What a nanobody needs to fit a Polaribacter PqqD protein

One tyrosine stood out on the target, a PqqD family protein from Polaribacter: it lay on a strand where two loops of the starting nanobody converged, and it offered both a packing surface and backbone hydrogen bonds. All structures and binding outcomes described here came from computation, and none was measured.

Target sequence: MKFFINQHIISSPYSNELMIYDSLLNKYYLIKGNGKEIFTLINEGKSVNEICSSISDLYGNDLIIQKEVMKFIYSMEEKKIIKRE

Starting nanobody: QVQLQESGGGLVQPGGSLRLSCAASGDVSSIVIMGWYRQSPGKQRELVATIFRGGKTYHVYSVKGRFTISRENAKNAWYLQMNSLKPEDTGVYYCHAAARENLESWGQGTQVTVSS

The two are predicted to dock like this:
């Protein structure tokens, strides 16, 4: 399963966070930590499985990580930041 | 609250250039995103270009290579340099600011007309 960033979404570094700007709603979000990495991997064209593996390798805790990755991905989909392929 | 004032619109021939200016006043330190939007007759307002507080810029595909957004922090101003203008660039151009807590401000708009 793959997602991609919607065309109206623009991102920019903002301090130690990532700013996500929705140019249709004129609204921004600030994301940090694992959320930044997940967004970056989506922008690189990684599948959900590749994202989960990459995050689990970074923290060495795979049982809970997959659930939190999917929760964050579905939250971004609900906000129209990302879209299923 | 942030107040915005545009200037620099006008009438120009195809291939010509214009420079739009946006001056911000009020709570200017709260601004995190600055931009330009345009509205052509019969269409919805659309993004043209964005500049973030950190300096990163974004231009929509239809203007990329022809328009350049920039800013001057000392004057609390940002600009849109518009080169190689086409009749389809005709419309009302609005400056926009997004501030902390997603507060936003719009200018009153400036007319740009590119006539053959």

Numbering runs sequentially along each chain, without an antibody scheme. The tyrosine was target Y28, which formed a largely hydrophobic patch with M19 and Y21. Each step mutated the reference, meaning the best nanobody so far.

Step 1. I33Y/R53H, in CDR1 and CDR2, reduced predicted binding. Binder I33 had rested against target M19, Y21 and Y28, whereas the tyrosine missed M19, and H53 packed against target Y14 where arginine had made a hydrogen bond. The nanobody shifted, gaining a bond from its G54 backbone to target S12 but losing those from its Y37 to target Y21 and N26. Neither mutation could be blamed alone.

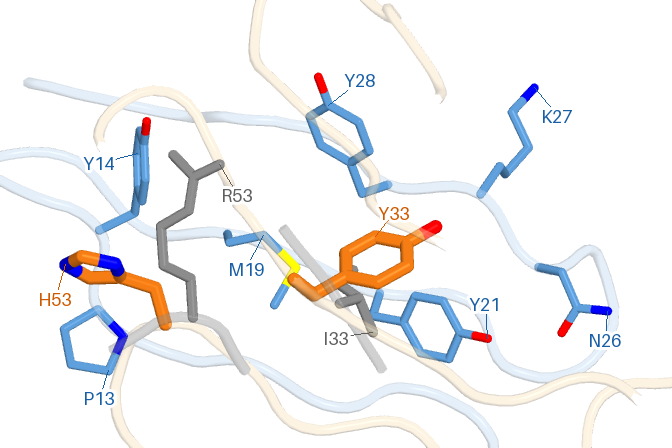
I33Y/R53H is shown with old side chains in gray, new ones in orange and target residues, including Y14, M19, Y21 and Y28, in blue. Dashes in these pictures mark polar contacts in a single prediction; some don't hold up in repeat predictions, and the text doesn't count them.

Step 2. The CDR2 pair F52W/Y58F ranked far lower than the reference. Binder F52 had nestled among target I10, S12, M19 and Y21, with binder Y58 also against I10, but the variant could not be placed reliably. The larger indole, the missing hydroxyl or both may have been responsible.

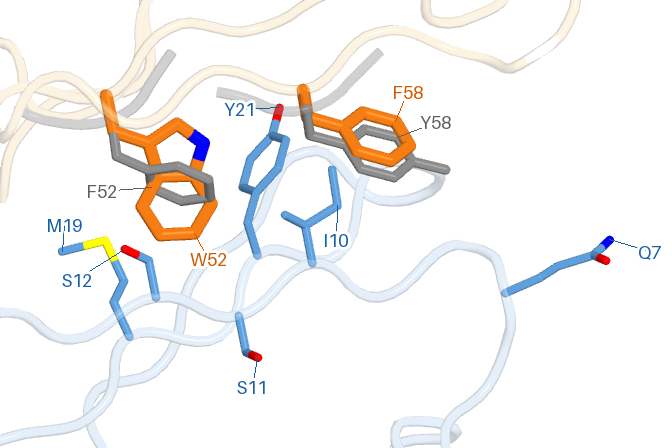
F52W/Y58F is shown near target I10, S12, M19 and Y21.

Step 3. Y58R brought a large predicted loss. The CDR2 tyrosine had lain against target I10, and with arginine no dependable binding mode emerged. A flexible, charged chain was probably a poor substitute for a ring beside that hydrocarbon side chain.

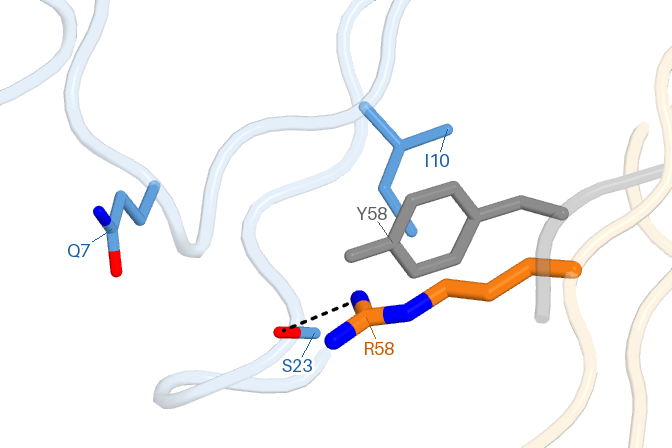
Y58R is shown with target Q7, I10 and S23.

Step 4. With I33P in CDR1, predicted binding was sharply reduced. Isoleucine had spanned target M19, Y21 and Y28, while the proline variant had no well-defined placement. Proline reaches less far and restricts the backbone, so both packing and local shape may have suffered.

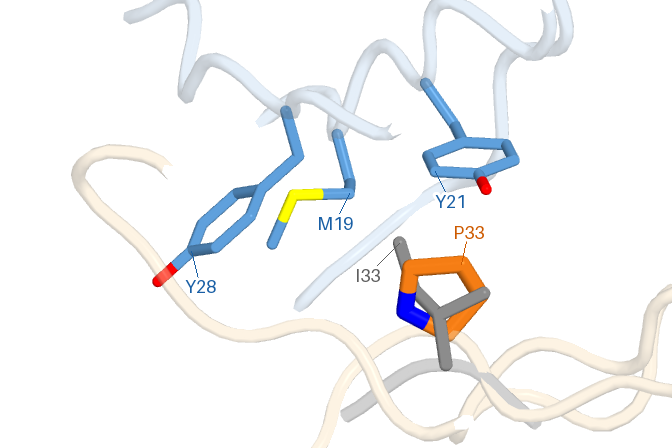
I33P is shown against target M19, Y21 and Y28.

Step 5. V32T, also in CDR1, was far inferior by the score. Valine had touched target Y14, M19 and Y28, and the complex became uncertain without it. Threonine has nearly the same shape, which suggested that a hydroxyl was unwelcome in these nonpolar surroundings.

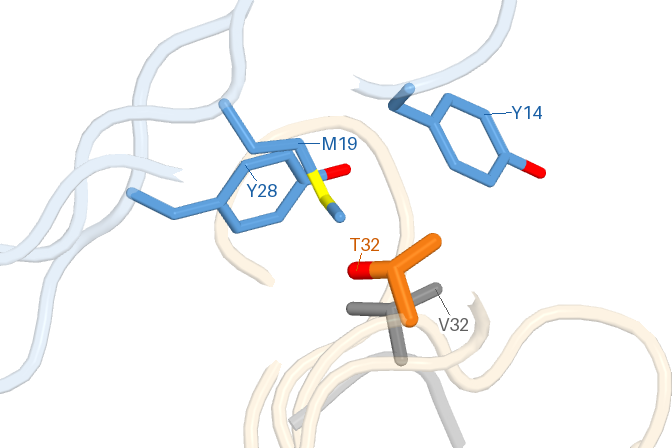
V32T is shown among target Y14, M19 and Y28.

Step 6. K56S in CDR2 ranked lower. Lysine had hydrogen-bonded to the backbone of target S11 and leaned on S12. The nanobody moved, and serine bonded instead to the backbone and side chain of target N26. Lysine's long reach may have helped to hold the original orientation.

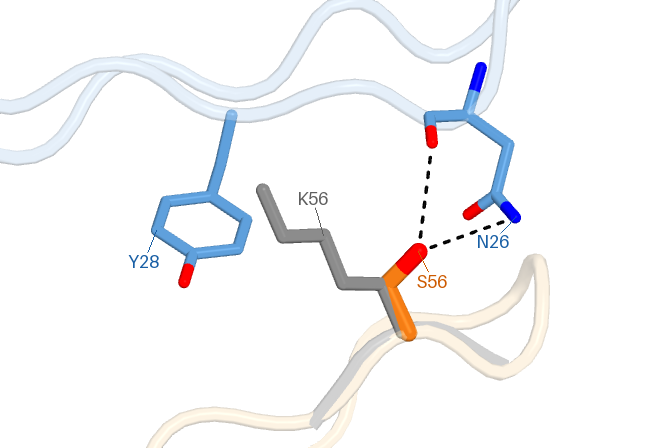
K56S is shown near target N26 and Y28, with the old binder overlaid on the new pose.

Step 7. A99L/L103R in CDR3 improved predicted binding and replaced the starting design as the reference. Binder A99 had only grazed target Y28, whereas L99 hydrogen-bonded to it through its own backbone, perhaps reflecting a small adjustment of the loop. Position 103 made no lasting target contact before or after, and the two mutations' contributions could not be separated.

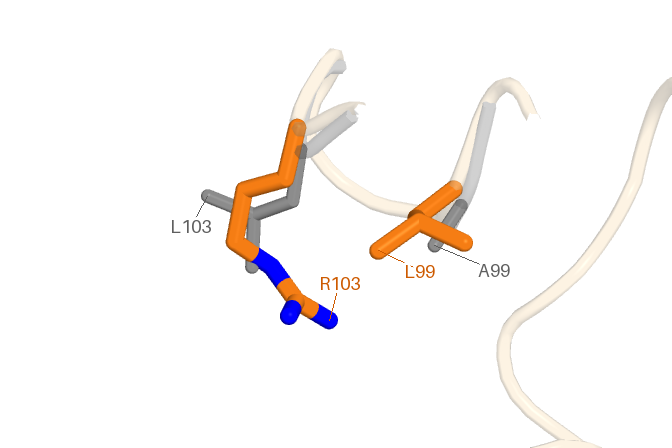
A99L/L103R is shown with no target residue close enough to draw.

Step 8. R53I in CDR2 gave a predicted gain and was carried forward. Although arginine had bonded to target Y14 in the starting design, it had no consistent partner in the current reference. Isoleucine packed against Y14, so a compact hydrophobic group plausibly suited that ring better than a mobile charge.

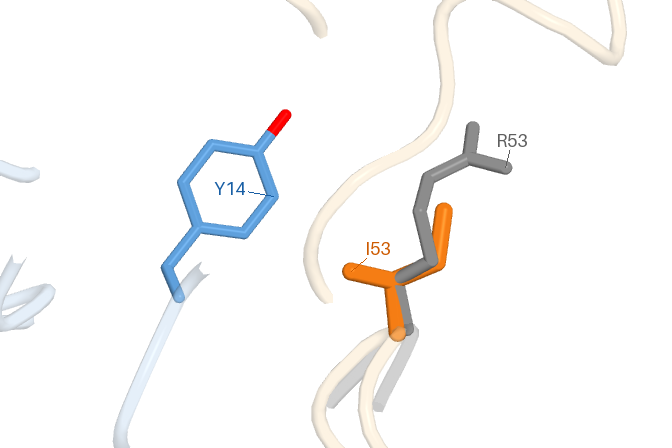
R53I is shown beside target Y14.

Step 9. E101G in CDR3 left predicted binding essentially unchanged and was not kept. Both residues hydrogen-bonded to target Y28 through their own backbone, so the glutamate side chain appeared dispensable.

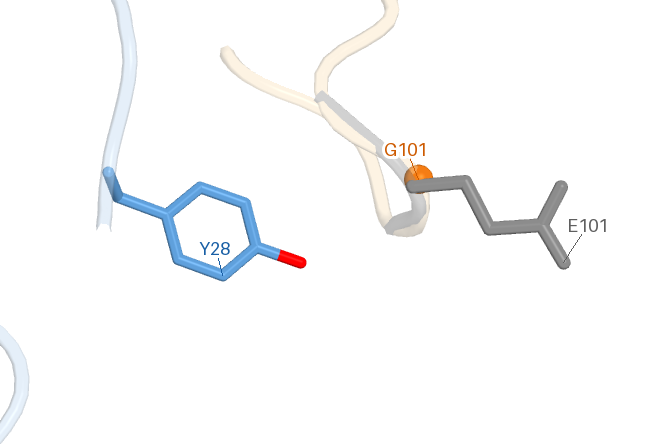
E101G is shown beside target Y28.

Step 10. N102W in CDR3 produced a large predicted loss. Asparagine had packed against target K27 and Y28 and bonded to the Y28 backbone; the variant found no convincing position. Tryptophan was probably too bulky to reproduce that close polar fit along the strand.

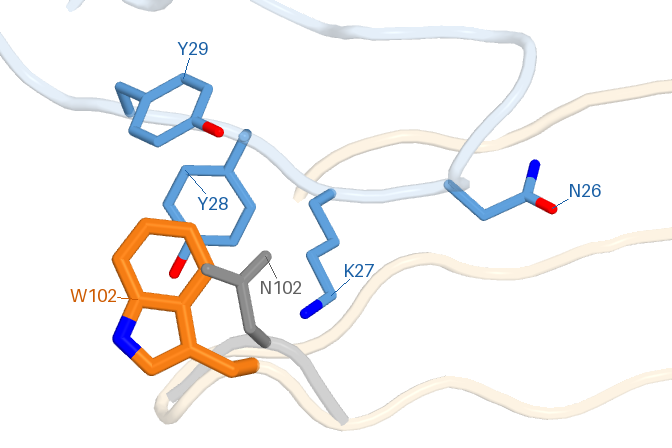
N102W is overlaid on the earlier design's pose, near target N26, K27, Y28 and Y29.

Step 11. E101R ranked far lower. The backbone hydrogen bond from this CDR3 position to target Y28 gave way to a glancing contact. Since glycine had been tolerated, the likelier cause was arginine's bulk or positive charge rather than removal of the acid.

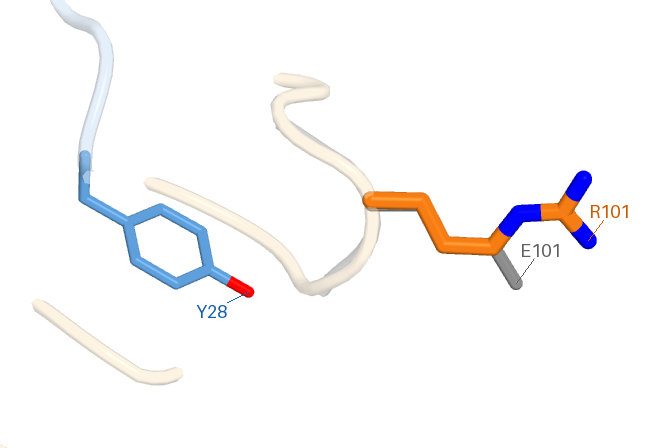
E101R is shown with target Y28.

Step 12. The CDR3 pair L99Y/R100H was inferior by the score. Binder L99 by now only brushed target Y28, as did its replacement. Binder R100 had skimmed target Y14 and Y28, and histidine skimmed only Y28. Binder E101 also lost its backbone bond to Y28, suggesting that the pair had disturbed the loop.

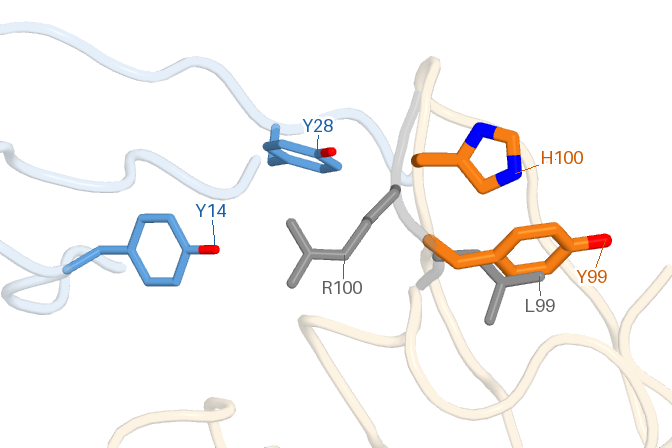
L99Y/R100H is shown with target Y14 and Y28.

Step 13. A98V in CDR3 was superior by the score and joined the reference. Alanine had scarcely reached target Y21, whereas valine packed against both Y21 and Y28. Its two extra methyl groups apparently filled spare room beside the rings.

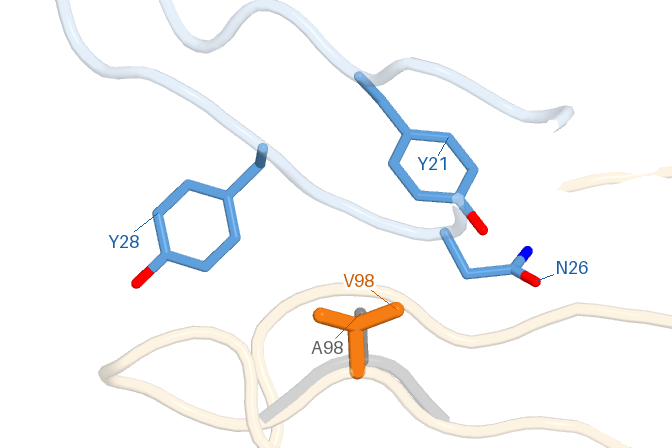
A98V is shown with target Y21, N26 and Y28.

Step 14. L99M reduced predicted binding. Leucine and methionine both made only marginal contact with target Y28, so the contacts did not explain the loss at this CDR3 position.

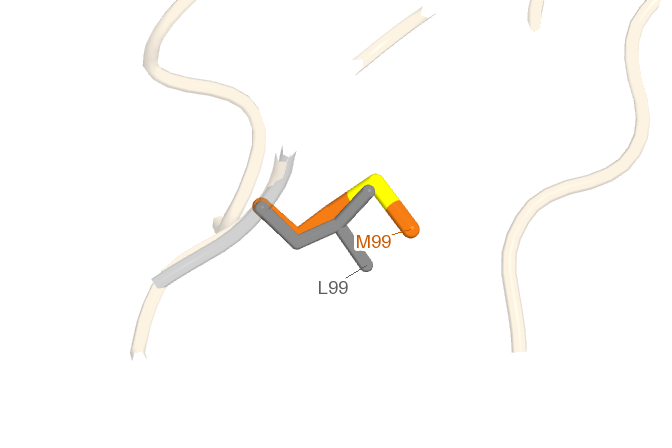
L99M is shown with no target residue near enough to draw.

Step 15. For L99W/N102W in CDR3, the predicted loss was large. Binder L99 had hardly met target Y28, while binder N102 had engaged target K27 and Y28, and the variant had no trustworthy placement. N102W had already been damaging alone, so the effect of L99W remained unknown.

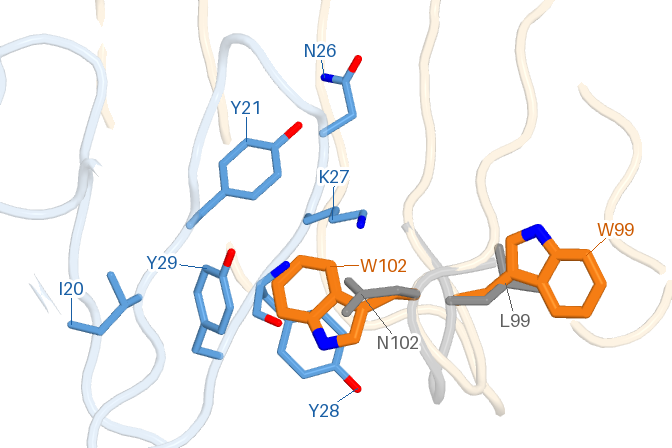
L99W/N102W is overlaid on the earlier design's pose, near target Y21, N26, K27 and Y28.

Step 16. V32L/I33F in CDR1 ranked far lower. Both original residues had packed against target M19 and Y28, with binder I33 also reaching Y21, and enlarging them left the binding mode unresolved. Crowding seemed plausible, since both replacements were still hydrophobic, but neither was tested separately.

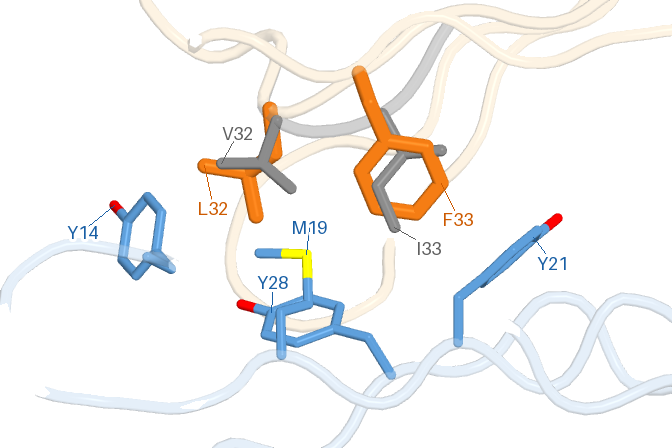
V32L/I33F is shown with target Y14, M19, Y21 and Y28.

The best design was the reference from step 13, carrying R53I/A98V/A99L/L103R. It ranked far higher than the start, and its interface was predicted with confidence.

Final nanobody: QVQLQESGGGLVQPGGSLRLSCAASGDVSSIVIMGWYRQSPGKQRELVATIFIGGKTYHVYSVKGRFTISRENAKNAWYLQMNSLKPEDTGVYYCHAVLRENRESWGQGTQVTVSS

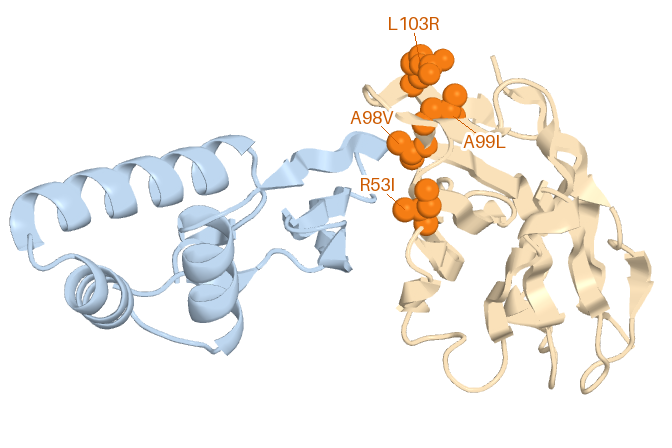
The whole final complex is shown with the target in pale blue, the binder in pale orange and side chains that differ from the start as orange spheres.

Overall, the predictions favored closely fitted hydrophobic cover for target M19, Y21 and Y28, supplied by the beta-branched binder residues V32, I33 and V98 and the ring of F52. They also favored isoleucine at binder position 53 against target Y14, and tyrosine at 58 against target I10. Leucine at 99 was preferred to methionine, although its original gain came jointly with L103R.

Around this core, the favored design kept polar anchors: binder K56 reached the target S11 backbone, binder N102 the target Y28 backbone, and framework Y37 reached target Y21, N26 and the S23 backbone. Binder R100 bonded to target Y14, and position 101 bonded to target Y28 through its backbone, accepting glutamate or glycine. The predictions argued against threonine at binder position 32, proline at 33, enlarging both together, shortening K56 to serine, arginine at 58 or 101, and tryptophan at 102.